# Swapping side chains on a minibinder for isp7

The surface this binder covers is a spread of beta strands and neighbouring loops on the Fe2OG dioxygenase domain of isp7, a sexual differentiation protein from Schizosaccharomyces pombe. All structures and outcomes here are computed, not measured.

Target: PTTSIRLLRYPSSPNRLGVQEHTDADALTLMSQDNVKGLEILDPVSNCFLSVSPAPGALIANLGDIMAILTNNRYKSSMHRVCNNSGSDRYTIPFFLQG

Starting binder: GYEARVYDENGKILYAEEPKDEKELQIIFDGKDPKIPLNLDKPLTIALVNKDNPEKSIGMVFDKSKGFPYPLKNPKKLQ

Modelled complex:
């Protein structure tokens, strides 16, 4: 059982990724975020990164590599990245659930 | 600016930390630091509190009786 919780700040970085594309190594990530855009998730059908609009009062949930392993890839790990071009810092609180 | 805080179920601050690095903030609560009271047997809230604009604060509430963590719904009350 993991209690790993991170509190993160992503500075605005025009024309550069704040975090390169990756998958999470956990089973499930739950994330609180502010109202600054930055999270992009790869749509495997279109092969395009799509921006996730902030939603006050909601957590973002994405599946990680352990979930894909446990389900024999029935539930795939989400490829994502962070690109903050807003001019403002972006703050998040991810909770990493290993399984 | 922002301050990382842990609150108990009654709103009492159990832990607070101001960010020390202007470039990148990363604070990790993983139970390895005995000075950080991360006891999920009781409800608690982990928050980044914007002291200048409390409406911009964010948080996550941990309450085992309610299952998975859920978002902080009223950040103004974190003052």
């Amino acid at each position: 059982p993991t209690t790993s919780i991170r509190l993160l700040r992503y500075p605005s970085s025009p024309n550069r990724l704040g975090v390169q594309e990756h998958t999470d190594a956990d089973a499930l990530t739950l994330m609180s975020q502010d109202n600054v855009k930055g999270l992009e998730i790869l749509d495997p059908v279109s092969n395009c990164f799509l921006s996730v609009s902030p939603a006050p009062g909601a957590l973002i949930a994405n599946l990680g590599d352990i979930m894909a392993i446990l389900t024999n890839n029935r539930y795939k790990s989400s490829m994502h990245r962070v690109c903050n071009n807003s001019g403002s810092d972006r703050y998040t609180i991810p909770f990493f659930l290993q399984g | 600016g922002y301050e990382a805080r842990v609150y108990d179920e009654n709103g009492k601050i159990l832990y607070a930390e101001e960010p020390k690095d202007e470039k990148e903030l990363q604070i990790i609560f993983d139970g390895k630091d005995p000075k950080i009271p991360l006891n999920l047997d009781k409800p608690l809230t982990i928050a980044l509190v914007n002291k200048d604009n409390p409406e911009k604060s964010i948080g996550m509430v941990f309450d085992k009786s309610k299952g998975f963590p859920y978002p902080l719904k009223n950040p103004k009350k974190l003052q």

The binder's third strand pairs with the target strand running from Ser4 to Arg9, while its fourth and fifth strands cover a largely hydrophobic patch around target Ile93 and Phe95. Swaps are always in the binder, and each mutant is compared with the parent, the best design so far.

1. What does Phe29→His + Ala47→Glu do? Result: the mutant ranks far worse. Phe29, just past the third strand, makes a backbone hydrogen bond to target Ile5 and rests against Leu7; the more polar histidine loses both. Glu47 gives up alanine's faint contacts, so either swap could be responsible.

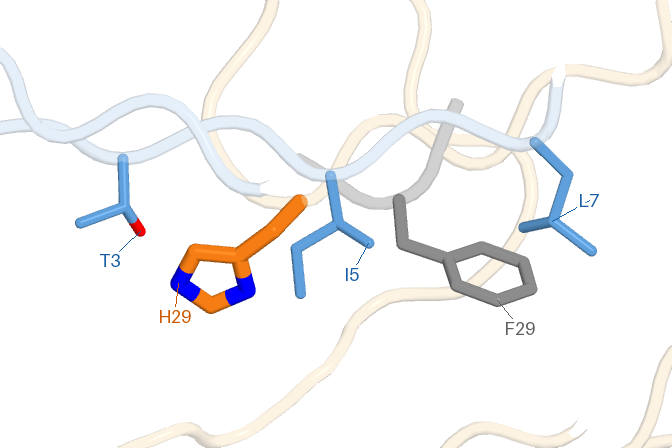
Phe29→His near target Thr3, Ile5 and Leu7, with the old side chain gray, the new one orange and target residues blue. Here and below, any dashes link polar atoms that lie close in one sampled model; a bond that most other predictions lack is treated as absent in the text.

2. How does Gly59→Tyr + Phe68→Trp fare? Result: computed binding drops sharply. Position 59, in the fifth strand, keeps its backbone bond to target Ser32, but binder Leu48 loses target Ile93. In the following loop, tryptophan holds target Leu30 and Leu97 but not Leu28. The added bulk may fit poorly at either site.

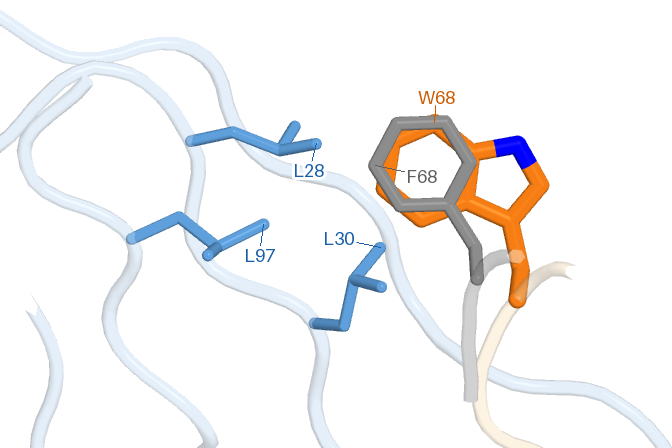
Phe68→Trp with target Leu28, Leu30 and Leu97.

3. What about Leu38→Ile + Gly59→Asn? Result: it ranks worse. Loop position 38 has no lasting target contact either way. Asn59 keeps the bond to target Ser32, while target Ile93 trades binder Leu48 for Met60, hinting that a side chain at 59 disturbs nearby packing.

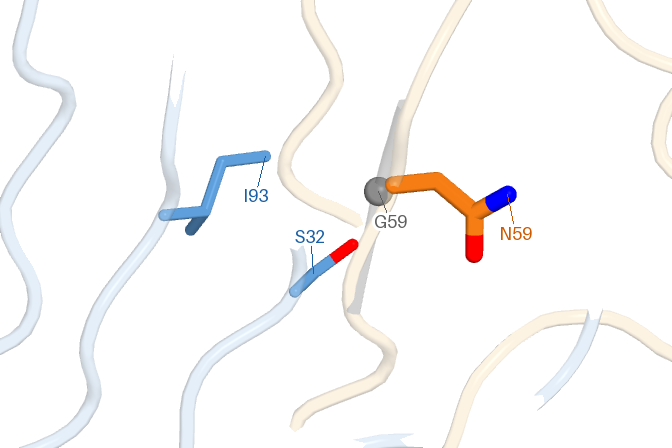
Gly59→Asn with target Ser32 and Ile93.

4. What happens with Tyr2→Ile + Glu24→Met? Result: computed binding goes down. Position 2, in the first strand, still leans on target Tyr91, and position 24, in the third, still only grazes target Arg9. The contacts do not explain the drop.

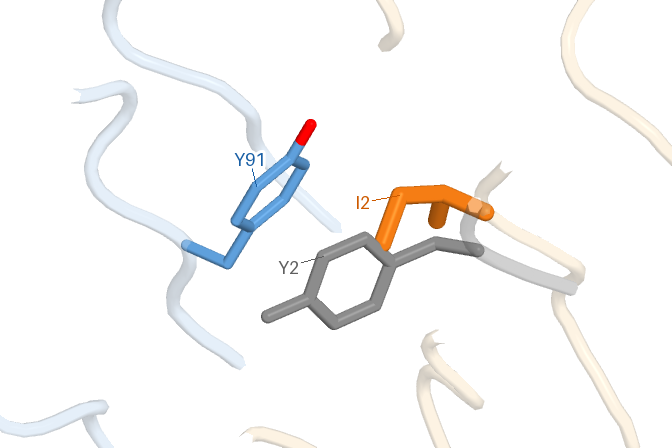
Tyr2→Ile beside target Tyr91.

5. Where does Ile46→Met + Ile58→Leu land? Result: far below the parent. In the fourth strand, Ile46 touches target Ile5 and Leu7, whereas flexible methionine keeps only Ile5. In the fifth, Leu58 retains most of isoleucine's neighbours, exchanging target Asp34 for Ser32. Thinner hydrophobic packing at 46 is a plausible cost.

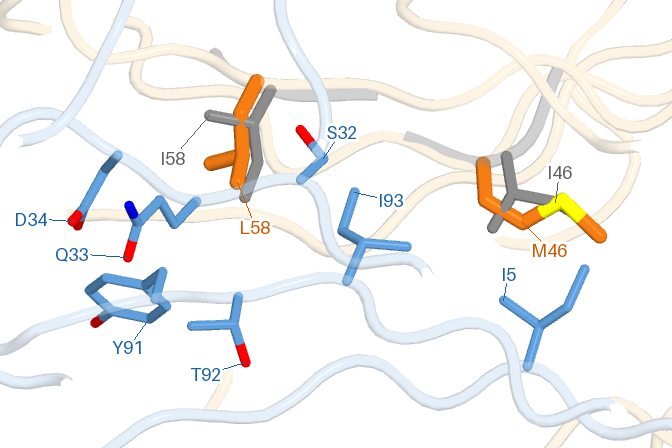
Ile46→Met + Ile58→Leu with target Ile5, Ser32 to Asp34 and Tyr91 to Ile93.

6. What comes of Pro19→Met + Glu22→Gln? Result: the mutant ranks better and becomes the parent. Both sit in the loop before the third strand. Methionine brushes target Leu7, Leu8 and Arg9, where proline had no stable contact, and Gln22 keeps the backbone bond to Arg9. Binder Lys23 gains target Pro11, and Phe29 now bonds to target Thr3 instead of Ile5, so the strand pairing slides by two residues. Removing a rigid proline may permit this, though neither swap is tested alone.

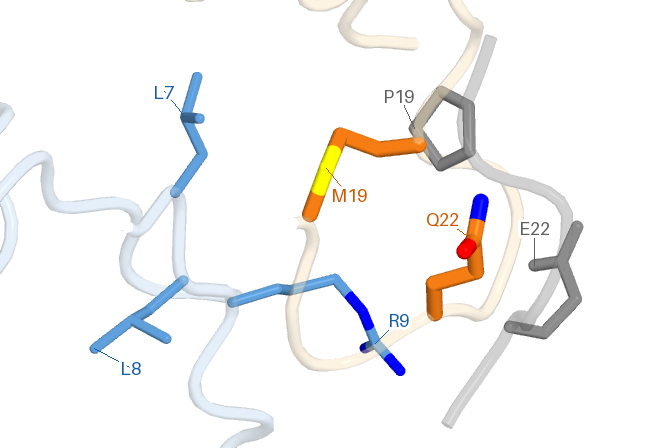
Pro19→Met + Glu22→Gln near target Leu7, Leu8 and Arg9, with the old binder laid onto the new pose.

7. How does Pro71→Asn + Lys73→Gln compare? Result: the ranking holds level, and the parent stays. Asn71 keeps proline's place against the target's Gly57 to Leu59 loop and adds a hydrogen bond to Ser32. Gln73 bonds to the backbone of target Gly57, which lysine only skimmed. Such bonds may merely replace ones to water.

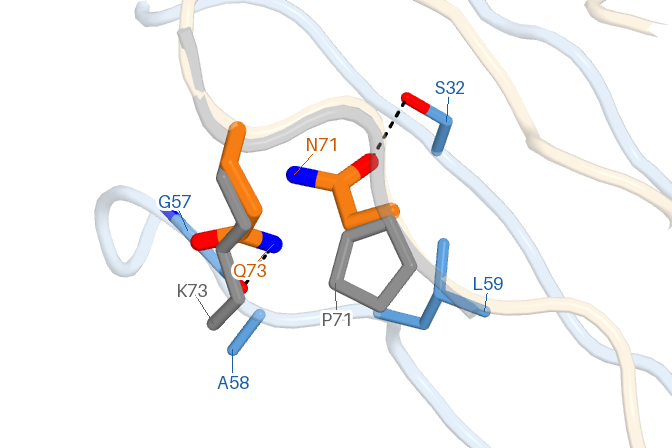
Pro71→Asn + Lys73→Gln with target Ser32, Gly57, Ala58 and Leu59.

8. What does Phe29→Leu + Pro54→Val do? Result: computed binding goes up, and both swaps carry forward. Leucine keeps the backbone bond to target Thr3 but packs against Ser4 and Ile5 rather than Thr3. Binder Met19 also settles onto target Leu8 and Arg9. Loop position 54 stays off the target, so a better fit for the smaller hydrophobe at 29 is the likelier cause.

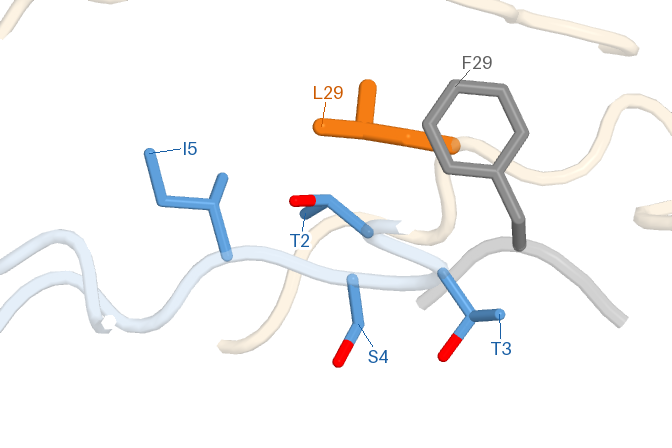
Phe29→Leu with target Thr2 to Ile5.

9. What about Leu25→Ile + Gln26→Phe, both in the third strand? Result: no real change. Ile25 keeps the backbone bond to target Leu7 and adds packing there. Phe26 gives up glutamine's hydrogen bond to target Ser4 but lies against Ser4 and Arg6. Gains and losses may cancel.

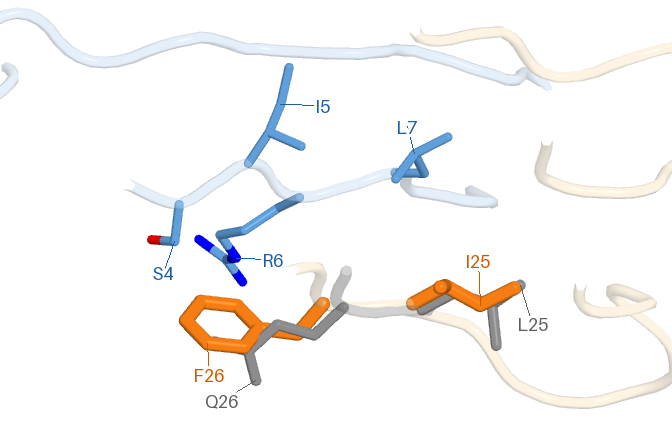
Leu25→Ile + Gln26→Phe along target Ser4 to Leu7.

10. How does Asp21→Gln + Gly59→Phe fare? Result: it ranks worse. Loop position 21 keeps its backbone bond to target Arg9, as does 59 to Ser32. As with tyrosine and asparagine at 59, binder Leu48 loses target Ile93. Glycine appears to suit this spot, although every replacement comes with a second swap.

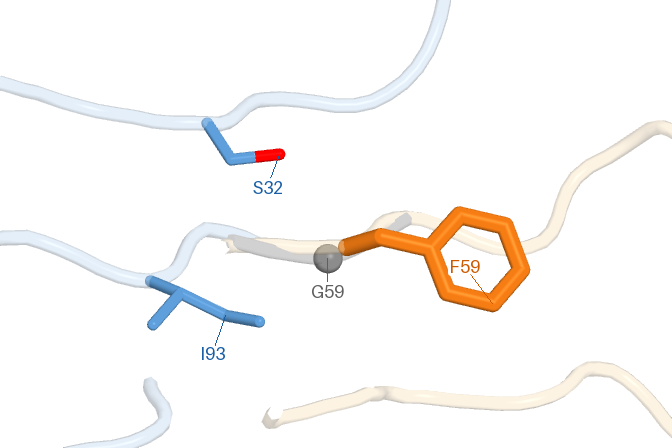
Gly59→Phe with target Ser32 and Ile93.

11. What happens with Ile27→Leu + Ile58→Leu? Result: computed binding is about unchanged. Leu27 preserves the third strand's backbone bond to target Ile5 and packs against Ile5 as well as Leu7. Leu58 again trades target Asp34 for Ser32. Its apparent tolerance here points toward Met46 as the problem in mutant 5, though the parents differ.

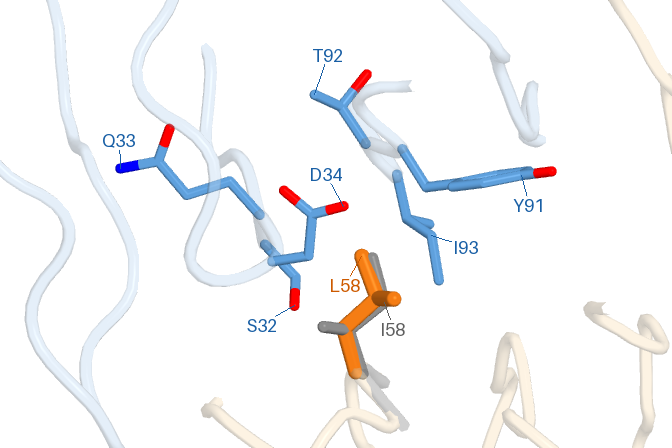
Ile58→Leu with target Ser32 to Asp34 and Tyr91 to Ile93.

12. Where does Leu25→Val + Leu29→Ile land? Result: roughly even with the parent. Both backbone bonds, to target Leu7 and Thr3, survive. Ile29 still covers target Ser4 and Ile5 and adds Thr3, so similar aliphatic side chains seem interchangeable here.

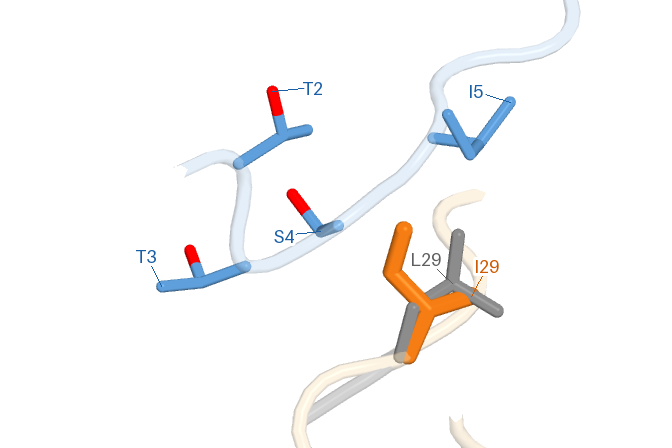
Leu29→Ile with target Thr2 to Ile5.

13. What comes of Tyr2→Lys + Phe68→Leu? Result: it ranks about the same. Lysine, with its long carbon chain, still rests on target Tyr91. Leu68 loosens phenylalanine's contact with target Leu97, so neither ring looks essential. Binder Leu48 loses target Ile93 here too, so that loss alone probably does not explain the Gly59 mutants.

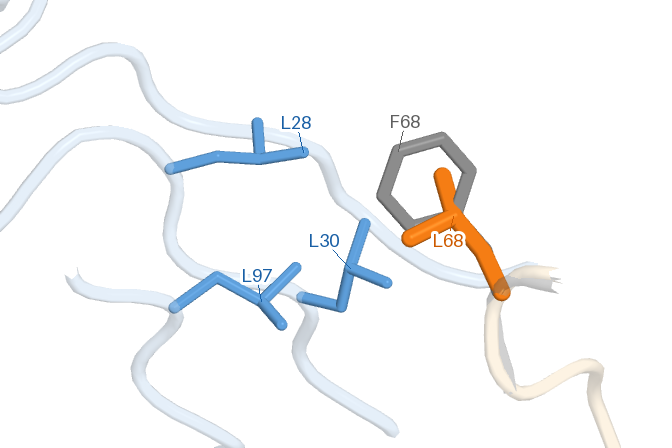
Phe68→Leu near target Leu28, Leu30 and Leu97.

14. How does Glu24→Phe + Leu29→Ala compare? Result: computed binding falls steeply. In this parent, Glu24 forms a salt bridge with target Arg6; uncharged phenylalanine cannot, and touches only Leu8. Little Ala29 loses target Ser4, Ile5 and the backbone bond to Thr3. Both ends of the paired strand lose contacts, and either could matter.

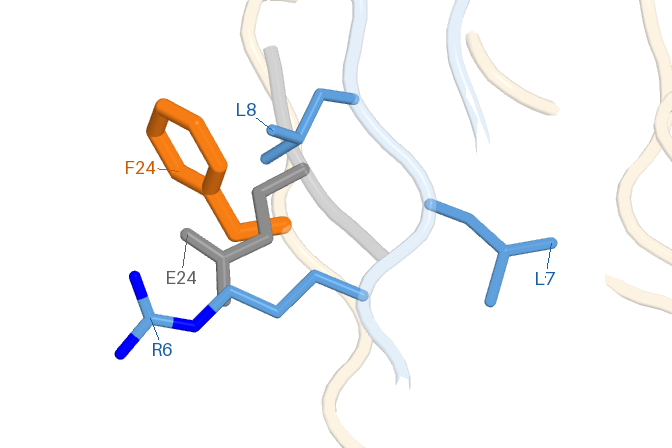
Glu24→Phe with target Arg6, Leu7 and Leu8.

15. What does Leu29→Gln + Pro69→Val do? Result: the mutant ranks worse. Val69 keeps proline's loop contacts with target Leu30 and Phe95. Polar Gln29 still touches target Ile5 but loses Ser4 and the bond to Thr3, and binder Met19 loses its packing. Like histidine and alanine, glutamine may anchor position 29 poorly.

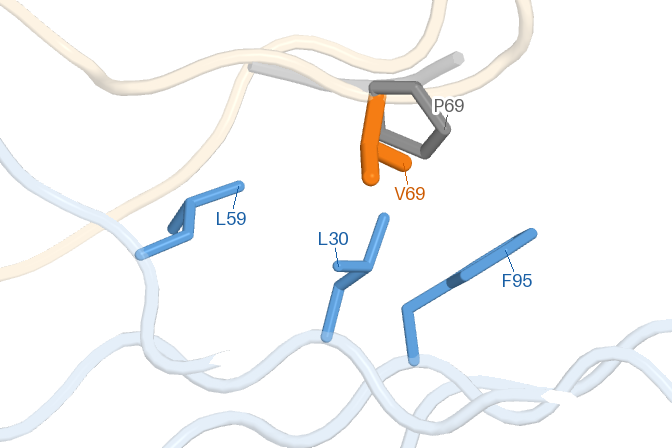
Pro69→Val with target Leu30, Leu59 and Phe95.

16. What about Met19→Tyr + Ile58→Lys? Result: it ranks far worse. Tyr19 hydrogen-bonds to the target backbone at Leu7 and Arg9, but binder Gln22 loses its own bond to Arg9. Lys58 loses target Tyr91 and Thr92 and puts a charge beside hydrophobic Ile93. Either swap could be costly.

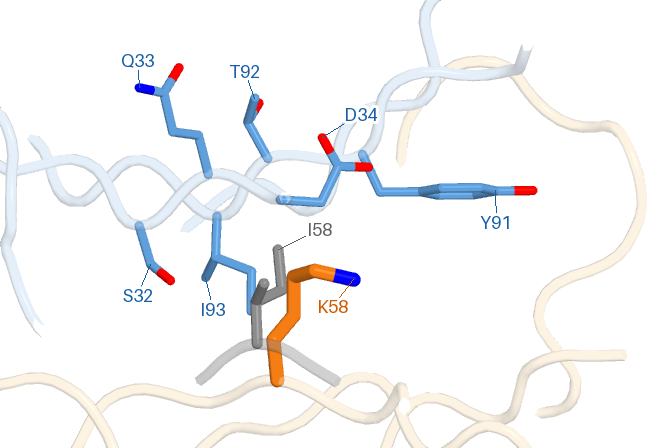
Ile58→Lys with target Ser32 to Asp34 and Tyr91 to Ile93.

The best design is mutant 8, carrying Pro19→Met + Glu22→Gln + Phe29→Leu + Pro54→Val. It ranks far better than the start, and its predicted interface is confident.

Final binder: GYEARVYDENGKILYAEEMKDQKELQIILDGKDPKIPLNLDKPLTIALVNKDNVEKSIGMVFDKSKGFPYPLKNPKKLQ

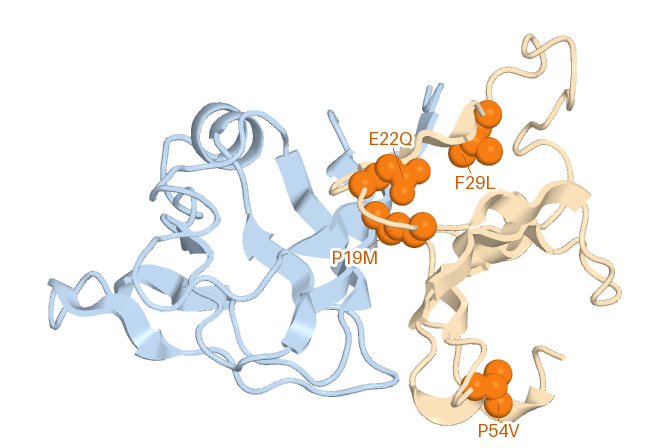
The final complex, with the target pale blue, the binder pale orange and side chains that differ from the start as orange spheres.

So what does this target want? The predictions favor a binder strand whose backbone pairs with target Arg9, Leu7, Ile5 and Thr3 through positions 23, 25, 27 and 29. They favor leucine or isoleucine at 29, methionine at 19 against target Leu8, Arg9 and Tyr91, and an acidic 24 facing target Arg6. Binder Ile46, Leu48, Met60 and Phe62 supply the hydrophobic cover over target Ile5, Leu7, Ile93 and Phe95, alongside isoleucine or leucine at 58 and glycine at 59.

With the caution that every swap has a partner, the predictions argue against polar or tiny residues at 29, methionine at 46, lysine at 58 and any of the tested side chains at 59. Extra hydrogen bonds from 71 and 73 bring no computed gain.